The target was a glutaredoxin family protein from Chloroflexota, possibly a single domain of it.

Target sequence: MPEVILYRQAACAACGPVERFLRERGVPFVSKDIGADPQALEEFVRLGYLSTPVTVIDGTPVPGFQPKRLAQLLQRAAEREGG

The starting binder was a helical minibinder of 94 residues: GDELKVDKKYVKYISEKFSILKKLNNKNNDKSVAYYFRILLKKIKKFKKKIEKRFEKAKKDDDTDDTDDTINRLDVQILILEYYEKKVKKLIQQ

In silico complex, binder last:
Amino acid sequence: MPEVILYRQAACAACGPVERFLRERGVPFVSKDIGADPQALEEFVRLGYLSTPVTVIDGTPVPGFQPKRLAQLLQRAAEREGG
Amino acid sequence: GDELKVDKKYVKYISEKFSILKKLNNKNNDKSVAYYFRILLKKIKKFKKKIEKRFEKAKKDDDTDDTDDTINRLDVQILILEYYEKKVKKLIQQ
């Protein structure tokens, strides 16, 4: 299974769509709140993005809600696991 | 649009200057680097005040989807500037 991390805030309009996308596909993920968790904020700063959400799949960041990009990365992760 | 580009410029500027000063500090732990960190700290505080004003204005108009997205972006930028403020203060006091 791929490592999936979702960086978010409490008030995050685009976070819901990302979470729903992942849950509908049965993809486990770790949710990290950059406003509540100083370590999560440090991790997020190192990524270099200026808004949430940012989804990281096996180290590859996807800013915002990009369902085609998310699907591609999840498919690549599934191929690595099977091959 | 343009307002969000200006906010991105502030955070990007601080990030780039911090990286440069951090490298110099690692190679040469002297008082002259602390002087430049103090200059950077003043800029961080100035930019944070500008973004906080926009954040408070956006919260007053918080009944649209565009307003919520703007609030999110400004809040993230405030968090990032506070992160750098803490880091710089710590390095000044080393």

The site on the target combined a largely nonpolar helical face (L41, E42, F44 and V45) with loops bearing Q9, A11 to A13, I34, G35 and Y49 to T52. The binder met it mainly through helix 3, with a smaller contribution from helix 1. All structures and mutational effects described here were computed, not measured. Each design was compared with its parent, the best design up to that point. Mutated positions always belong to the binder, and their contact partners to the target.

## Design 1: N72Y+D75Y+L79I+Y83L

In the starting binder, N72 hydrogen-bonded to target Q9, T52 and the A11 backbone, and D75 to Q9. L79 lay against I34, G35 and L41, and Y83 against L41, E42 and V45. With these mutations, predicted binding moved sharply downward. No reliable complex emerged; the tyrosines may have crowded the loops, but no single mutation could be blamed.

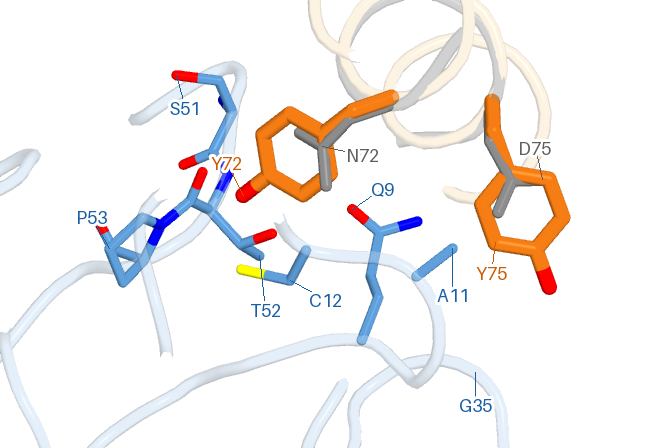
N72Y and D75Y overlaid on the parent's pose near target Q9, A11 and T52, with old side chains gray, new ones orange and target residues blue. Here and below, any dashes link polar atoms that lie close in one sampled model; some don't hold up in repeat predictions, and the text doesn't count them.

## Design 2: R73H+L79G+Y83Q+Y84A

R73 grazed target L50 and S51, while L79, Y83 and Y84 together covered I34, G35, L41, E42 and V45. The predicted verdict was a severely impaired binder. It could not be placed with confidence, plausibly because so much nonpolar surface had been stripped from helix 3.

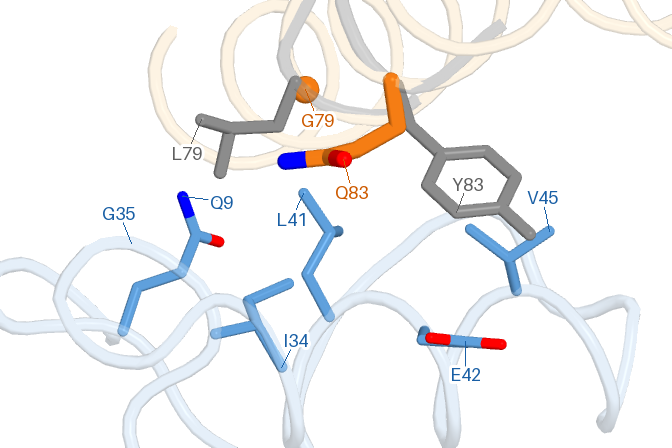
L79G and Y83Q superimposed on the parent's pose beside target I34, G35, L41, E42 and V45.

## Design 3: V11T+Y83Q

Polar residues replaced V11, which rested on target L50, and Y83, which spanned L41, E42 and V45. In the prediction, this looked like a far worse binder than the parent. T11 made no lasting contact, while Q83 touched P38 and L41 and hydrogen-bonded to E42. Elsewhere, N72 lost its bond to Q9, V76 left S51 and Y84 left V45. The new bond apparently could not repay these losses.

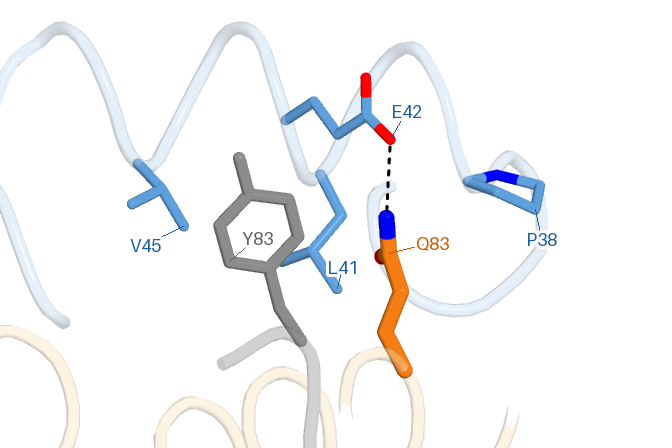
Y83Q with target P38, L41, E42 and V45.

## Design 4: K8Y+D75V+I80L+Y83R

K8 contacted target L50, D75 bonded to Q9, I80 bridged V45 and L50, and Y83 covered the helical face. The combination was predicted to reduce affinity. Y8 and V75 stayed against L50 and Q9, R83 kept the tyrosine's partners and formed a salt bridge with E42, and N72 gained contacts with Q9 and S51. However, L80 only skimmed L41 and V45, while V11, V76 and Y84 parted from L50, F44 and V45, respectively. Looser nonpolar packing probably outweighed the gains.

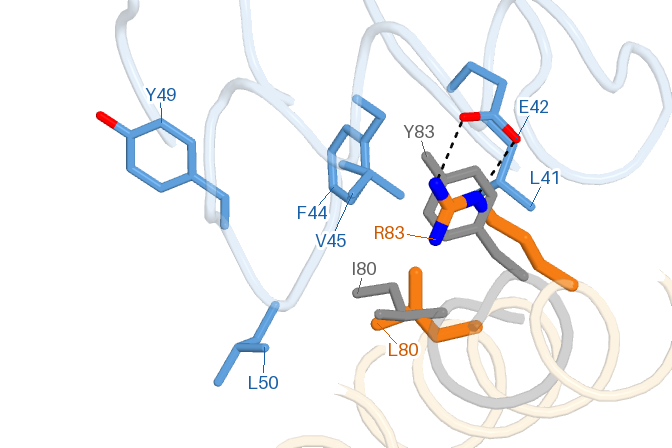
Y83R and I80L with target L41, E42, F44, V45 and L50.

## Design 5: K8A+D75A+V76T+E82I

K8 lay on target L50, D75 bonded to Q9, and V76 sat among I34, F44, L50 and S51; E82 had no regular partner. Computed binding moved upward, and this design became the parent. T76 hydrogen-bonded to Q9 while retaining F44, L50 and S51. The alanines made only glancing contacts, I82 stayed off the target, and N72 lost its bond to the A11 backbone. Threonine is shaped like valine but carries a hydroxyl, which may suit this partly polar pocket, although its effect was not isolated.

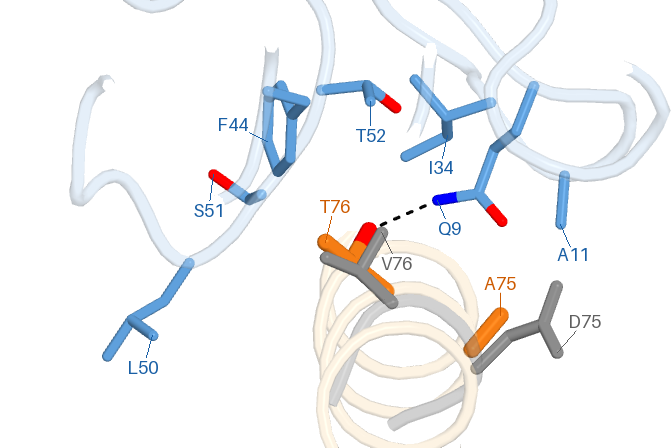
V76T and D75A with target Q9, A11, F44, L50 and S51.

## Design 6: I80L+Y84K

In the new parent, I80 leaned on target L50 and Y84 on V45. The variant was judged an impaired binder in the prediction. L80 shifted to F44, K84 found no stable partner, and binder V11 and K12 lost L50, although D68 gained A13. Reduced coverage of V45 and L50 was a likely cause.

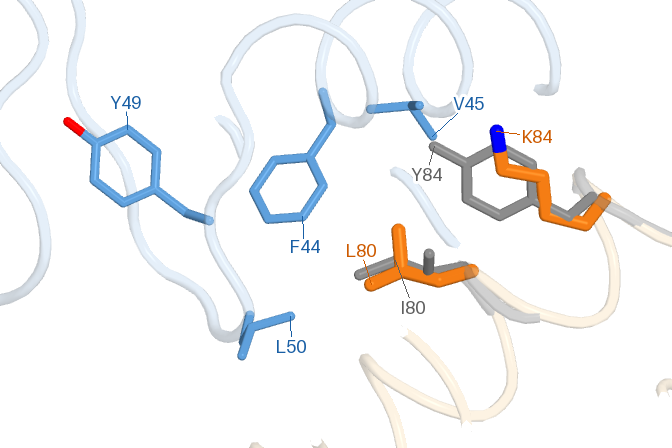
I80L and Y84K with target F44, V45, Y49 and L50.

## Design 7: R73L+T76H

R73 brushed target L50 and S51, and T76 occupied the pocket between Q9, F44, L50 and S51. As modelled, the variant appeared a much poorer binder than the parent. Its placement was uncertain. A histidine ring may have been too large for the pocket, though R73L could also have contributed.

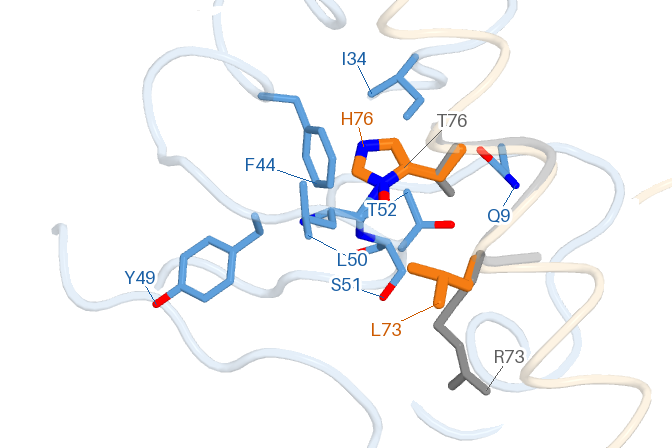
T76H and R73L with target Q9, F44, L50 and S51.

## Design 8: N72Q+L79Y

N72 hydrogen-bonded to target Q9 and T52 and touched A11, while L79 rested on I34 and G35. The pair was predicted to lower affinity greatly. Yet Q72 still bonded to T52 and, through its own backbone, to Q9, and it reached C12 and the A13 backbone. Y79 added Q9 and L41 to the leucine's partners. Beyond a lost side-chain bond to Q9 and the A11 contact, little at the interface explained so large a drop.

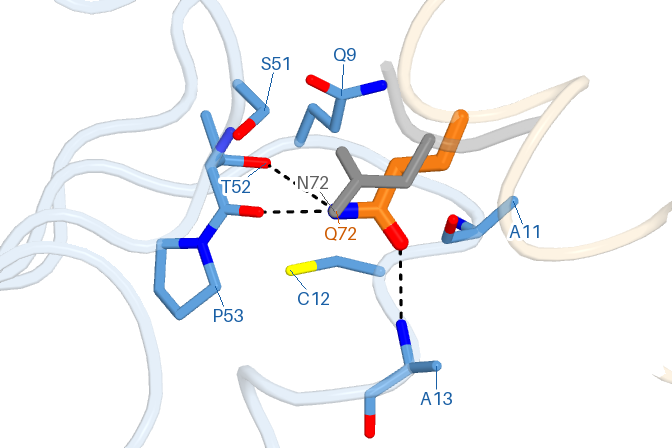
N72Q with target Q9, A11, C12, A13 and T52.

## Design 9: A8W+A75Y+L79S+Y83R

A8 lay at the edge of target L50, and A75 at the edge of Q9 and A11. L79 covered I34 and G35, and Y83 the helical face. Expected binding fell steeply. No dependable arrangement was found, perhaps because bulky rings were added where little room existed while nonpolar packing was removed elsewhere.

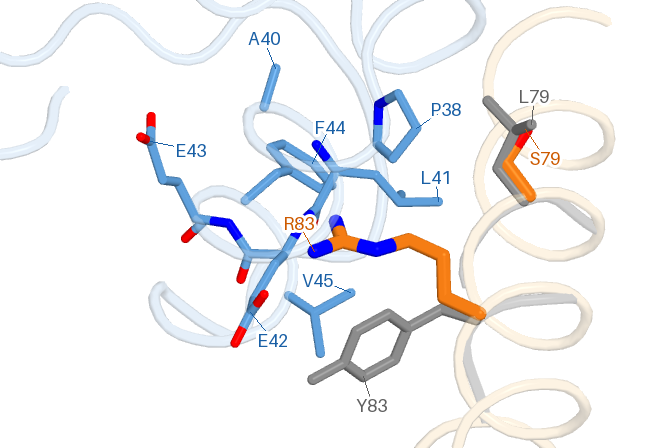
Y83R and L79S overlaid on the parent's pose near target L41, E42, F44 and V45.

## Design 10: D68E+A75L

D68 lightly touched target A13, as A75 did Q9 and A11. The computed verdict was a roughly equivalent binder, and the parent was retained. E68 settled against A13 and L75 against Q9, suggesting that extra packing at this rim was tolerated but added little.

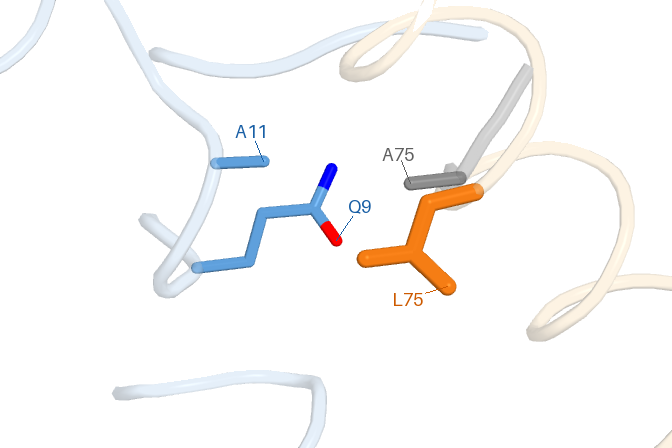
A75L with target Q9 and A11.

## Design 11: A75K+Y84Q

A75 bordered target Q9 and A11, and Y84 lay over V45. The modelled variant looked far weaker as a binder than the parent. Without a trustworthy complex, the cause remained open: a charge beside Q9, the loss of the ring over V45, or both.

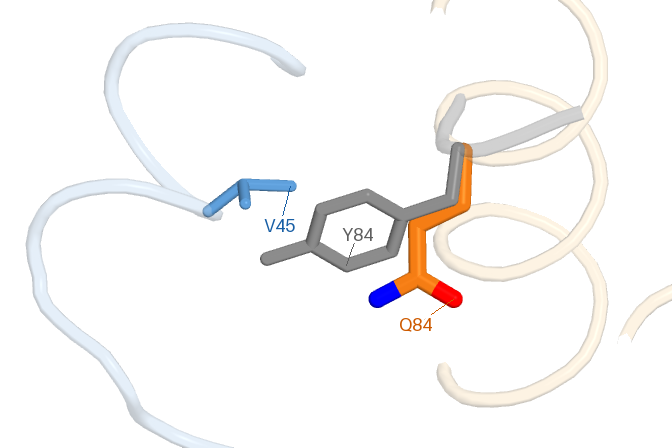
Y84Q placed on the parent's pose beside target V45.

## Design 12: L79D+Y83E

Acidic residues replaced L79, on target I34 and G35, and Y83, on L41, E42 and V45. The change was strongly affinity-reducing in the prediction. The binder had no well-defined position. Carboxylates are costly to bury against nonpolar surfaces, and E83 may also have repelled target E42.

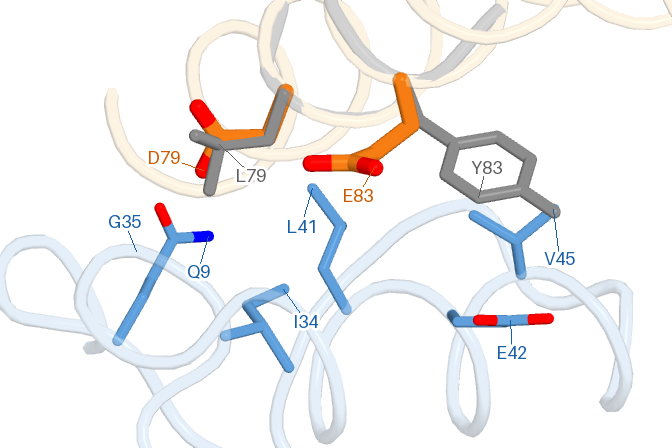
Y83E and L79D superimposed on the parent's pose near target I34, G35, L41, E42 and V45.

## Design 13: A75S+Y84N

Small polar residues replaced A75, beside target Q9 and A11, and Y84, on V45. Predicted binding went down. S75 gained a hydrogen bond to Q9, but N84 made no persistent contact. As in the other designs that altered position 84, uncovering V45 was a plausible cost.

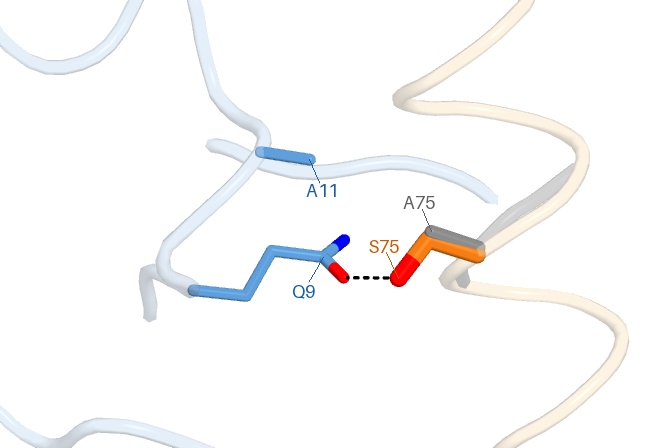
A75S with target Q9 and A11.

## Design 14: Q77R+K87E

Neither Q77 nor K87, both in helix 3, contacted the target consistently. The prediction returned an improved binder, which became the parent. R77 lay against target L50, while E87 remained outside the interface. The arginine's aliphatic stem may have helped, but an indirect effect of the charge reversal was also possible.

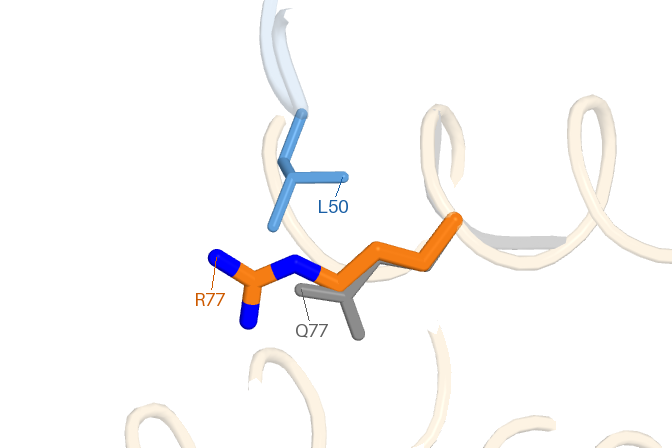
Q77R with target L50.

## Design 15: K57E+R77I

K57, in helix 2, had no stable target contact, whereas R77 rested on L50. In the model, this looked like a better binder than the parent, and it was carried forward. Neither E57 nor I77 engaged the target steadily, and the N72 backbone lost its bond to Q9, so the contacts did not explain the gain. A lower positive charge on this lysine-rich binder may have mattered.

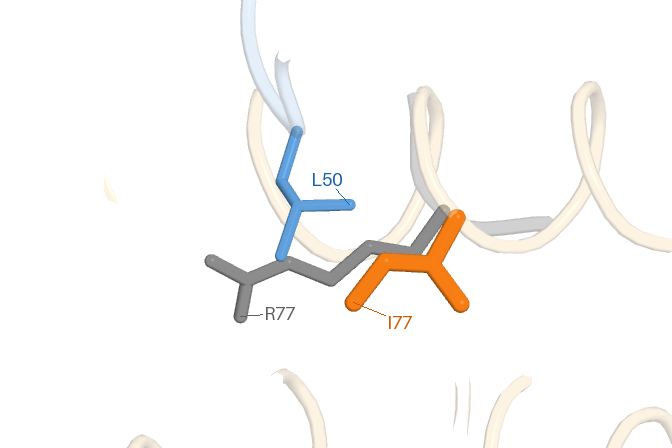
R77I with target L50.

## Design 16: K12R+I77R

In this parent, K12 in helix 1 and I77 both lacked a regular target partner. The mutations were predicted to reduce affinity. Both arginines nevertheless contacted L50, R77 also bonded to its backbone, and N72 regained its backbone bond to Q9. Contacts again failed to account for the result, although it fitted the idea that added positive charge was unfavorable.

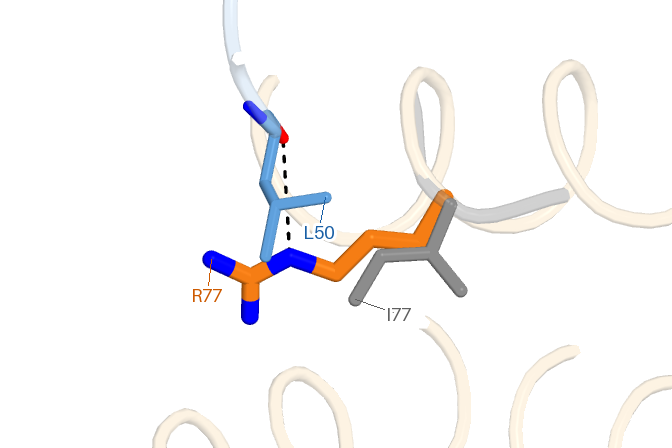
I77R with target L50.

## Design 17: A75Q+T76I

A75 grazed target Q9 and A11, while T76 bonded to Q9 and nestled against F44, L50 and S51. Computed binding turned steeply downward. Q75 bonded to Q9, and I76 pressed against Q9, F44, L50, S51 and T52, but the threonine's hydrogen bond was gone and N72 lost its bonds to Q9 and T52. The larger, nonpolar isoleucine may have disrupted this network, with Q75 possibly competing for Q9.

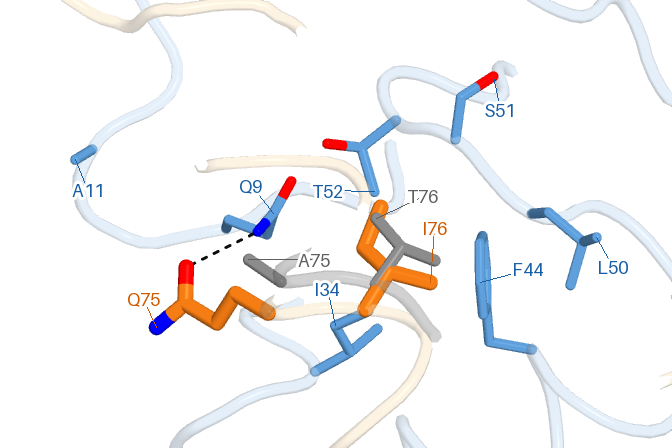
T76I and A75Q with target Q9, F44, L50, S51 and T52.

## Design 18: T76H+I80L

T76 filled the pocket beside target Q9 and F44, and I80 joined V45 to L50. The predicted verdict was a greatly impaired binder. As with the earlier histidine at position 76, no credible complex formed. Crowding was again a reasonable inference, although I80L had also appeared only in poorer designs.

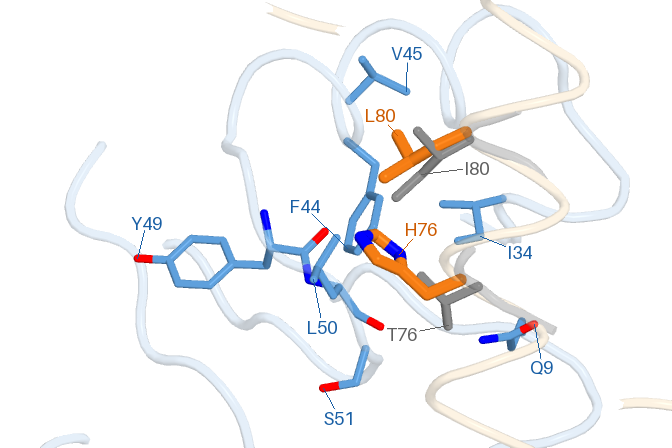
T76H and I80L overlaid on the parent's pose near target Q9, F44, V45 and L50.

## The resulting interface

Design 15 was the best overall, with a confidently modelled interface and far better predicted binding than the starting binder. It carried K8A+K57E+D75A+V76T+Q77I+E82I+K87E.

Final sequence: GDELKVDAKYVKYISEKFSILKKLNNKNNDKSVAYYFRILLKKIKKFKKKIEKRFEEAKKDDDTDDTDDTINRLATIILILIYYEKEVKKLIQQ

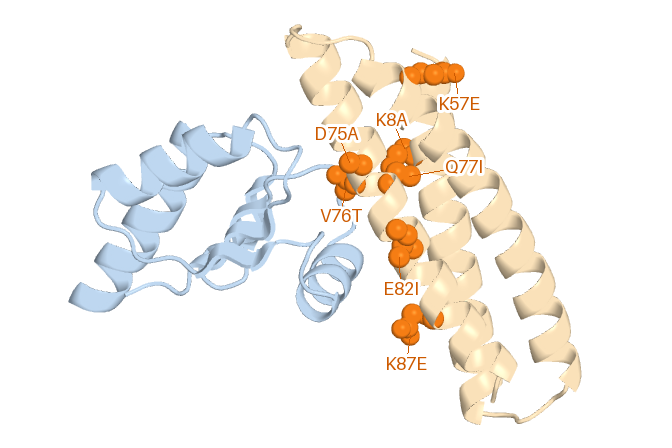
The whole final complex, with the target pale blue, the binder pale orange and side chains that differ from the start shown as orange spheres.

Because mutations always came in groups, the preferences of individual positions remained inferences. At the target's loops, the predictions favored compact hydrogen-bonding side chains: binder N72 for Q9 and T52, and T76 to bond with Q9 while fitting against F44, L50 and S51. Nearby, D68 rested on A13, and position 75 accommodated alanine or leucine. Across the rest of the site they favored aliphatic and aromatic cover, with L79 on I34 and G35, I80 on V45 and L50, V11 on L50, Y83 across L41, E42 and V45, and Y84 on V45. Less positive charge outside the interface also accompanied gains.

The predictions disfavored designs with larger residues at 72 or 76, leucine at 80, or small, polar or charged replacements at 79, 83 and 84. A new hydrogen bond or salt bridge did not rescue designs that gave up the tyrosines' packing on the target's helical face.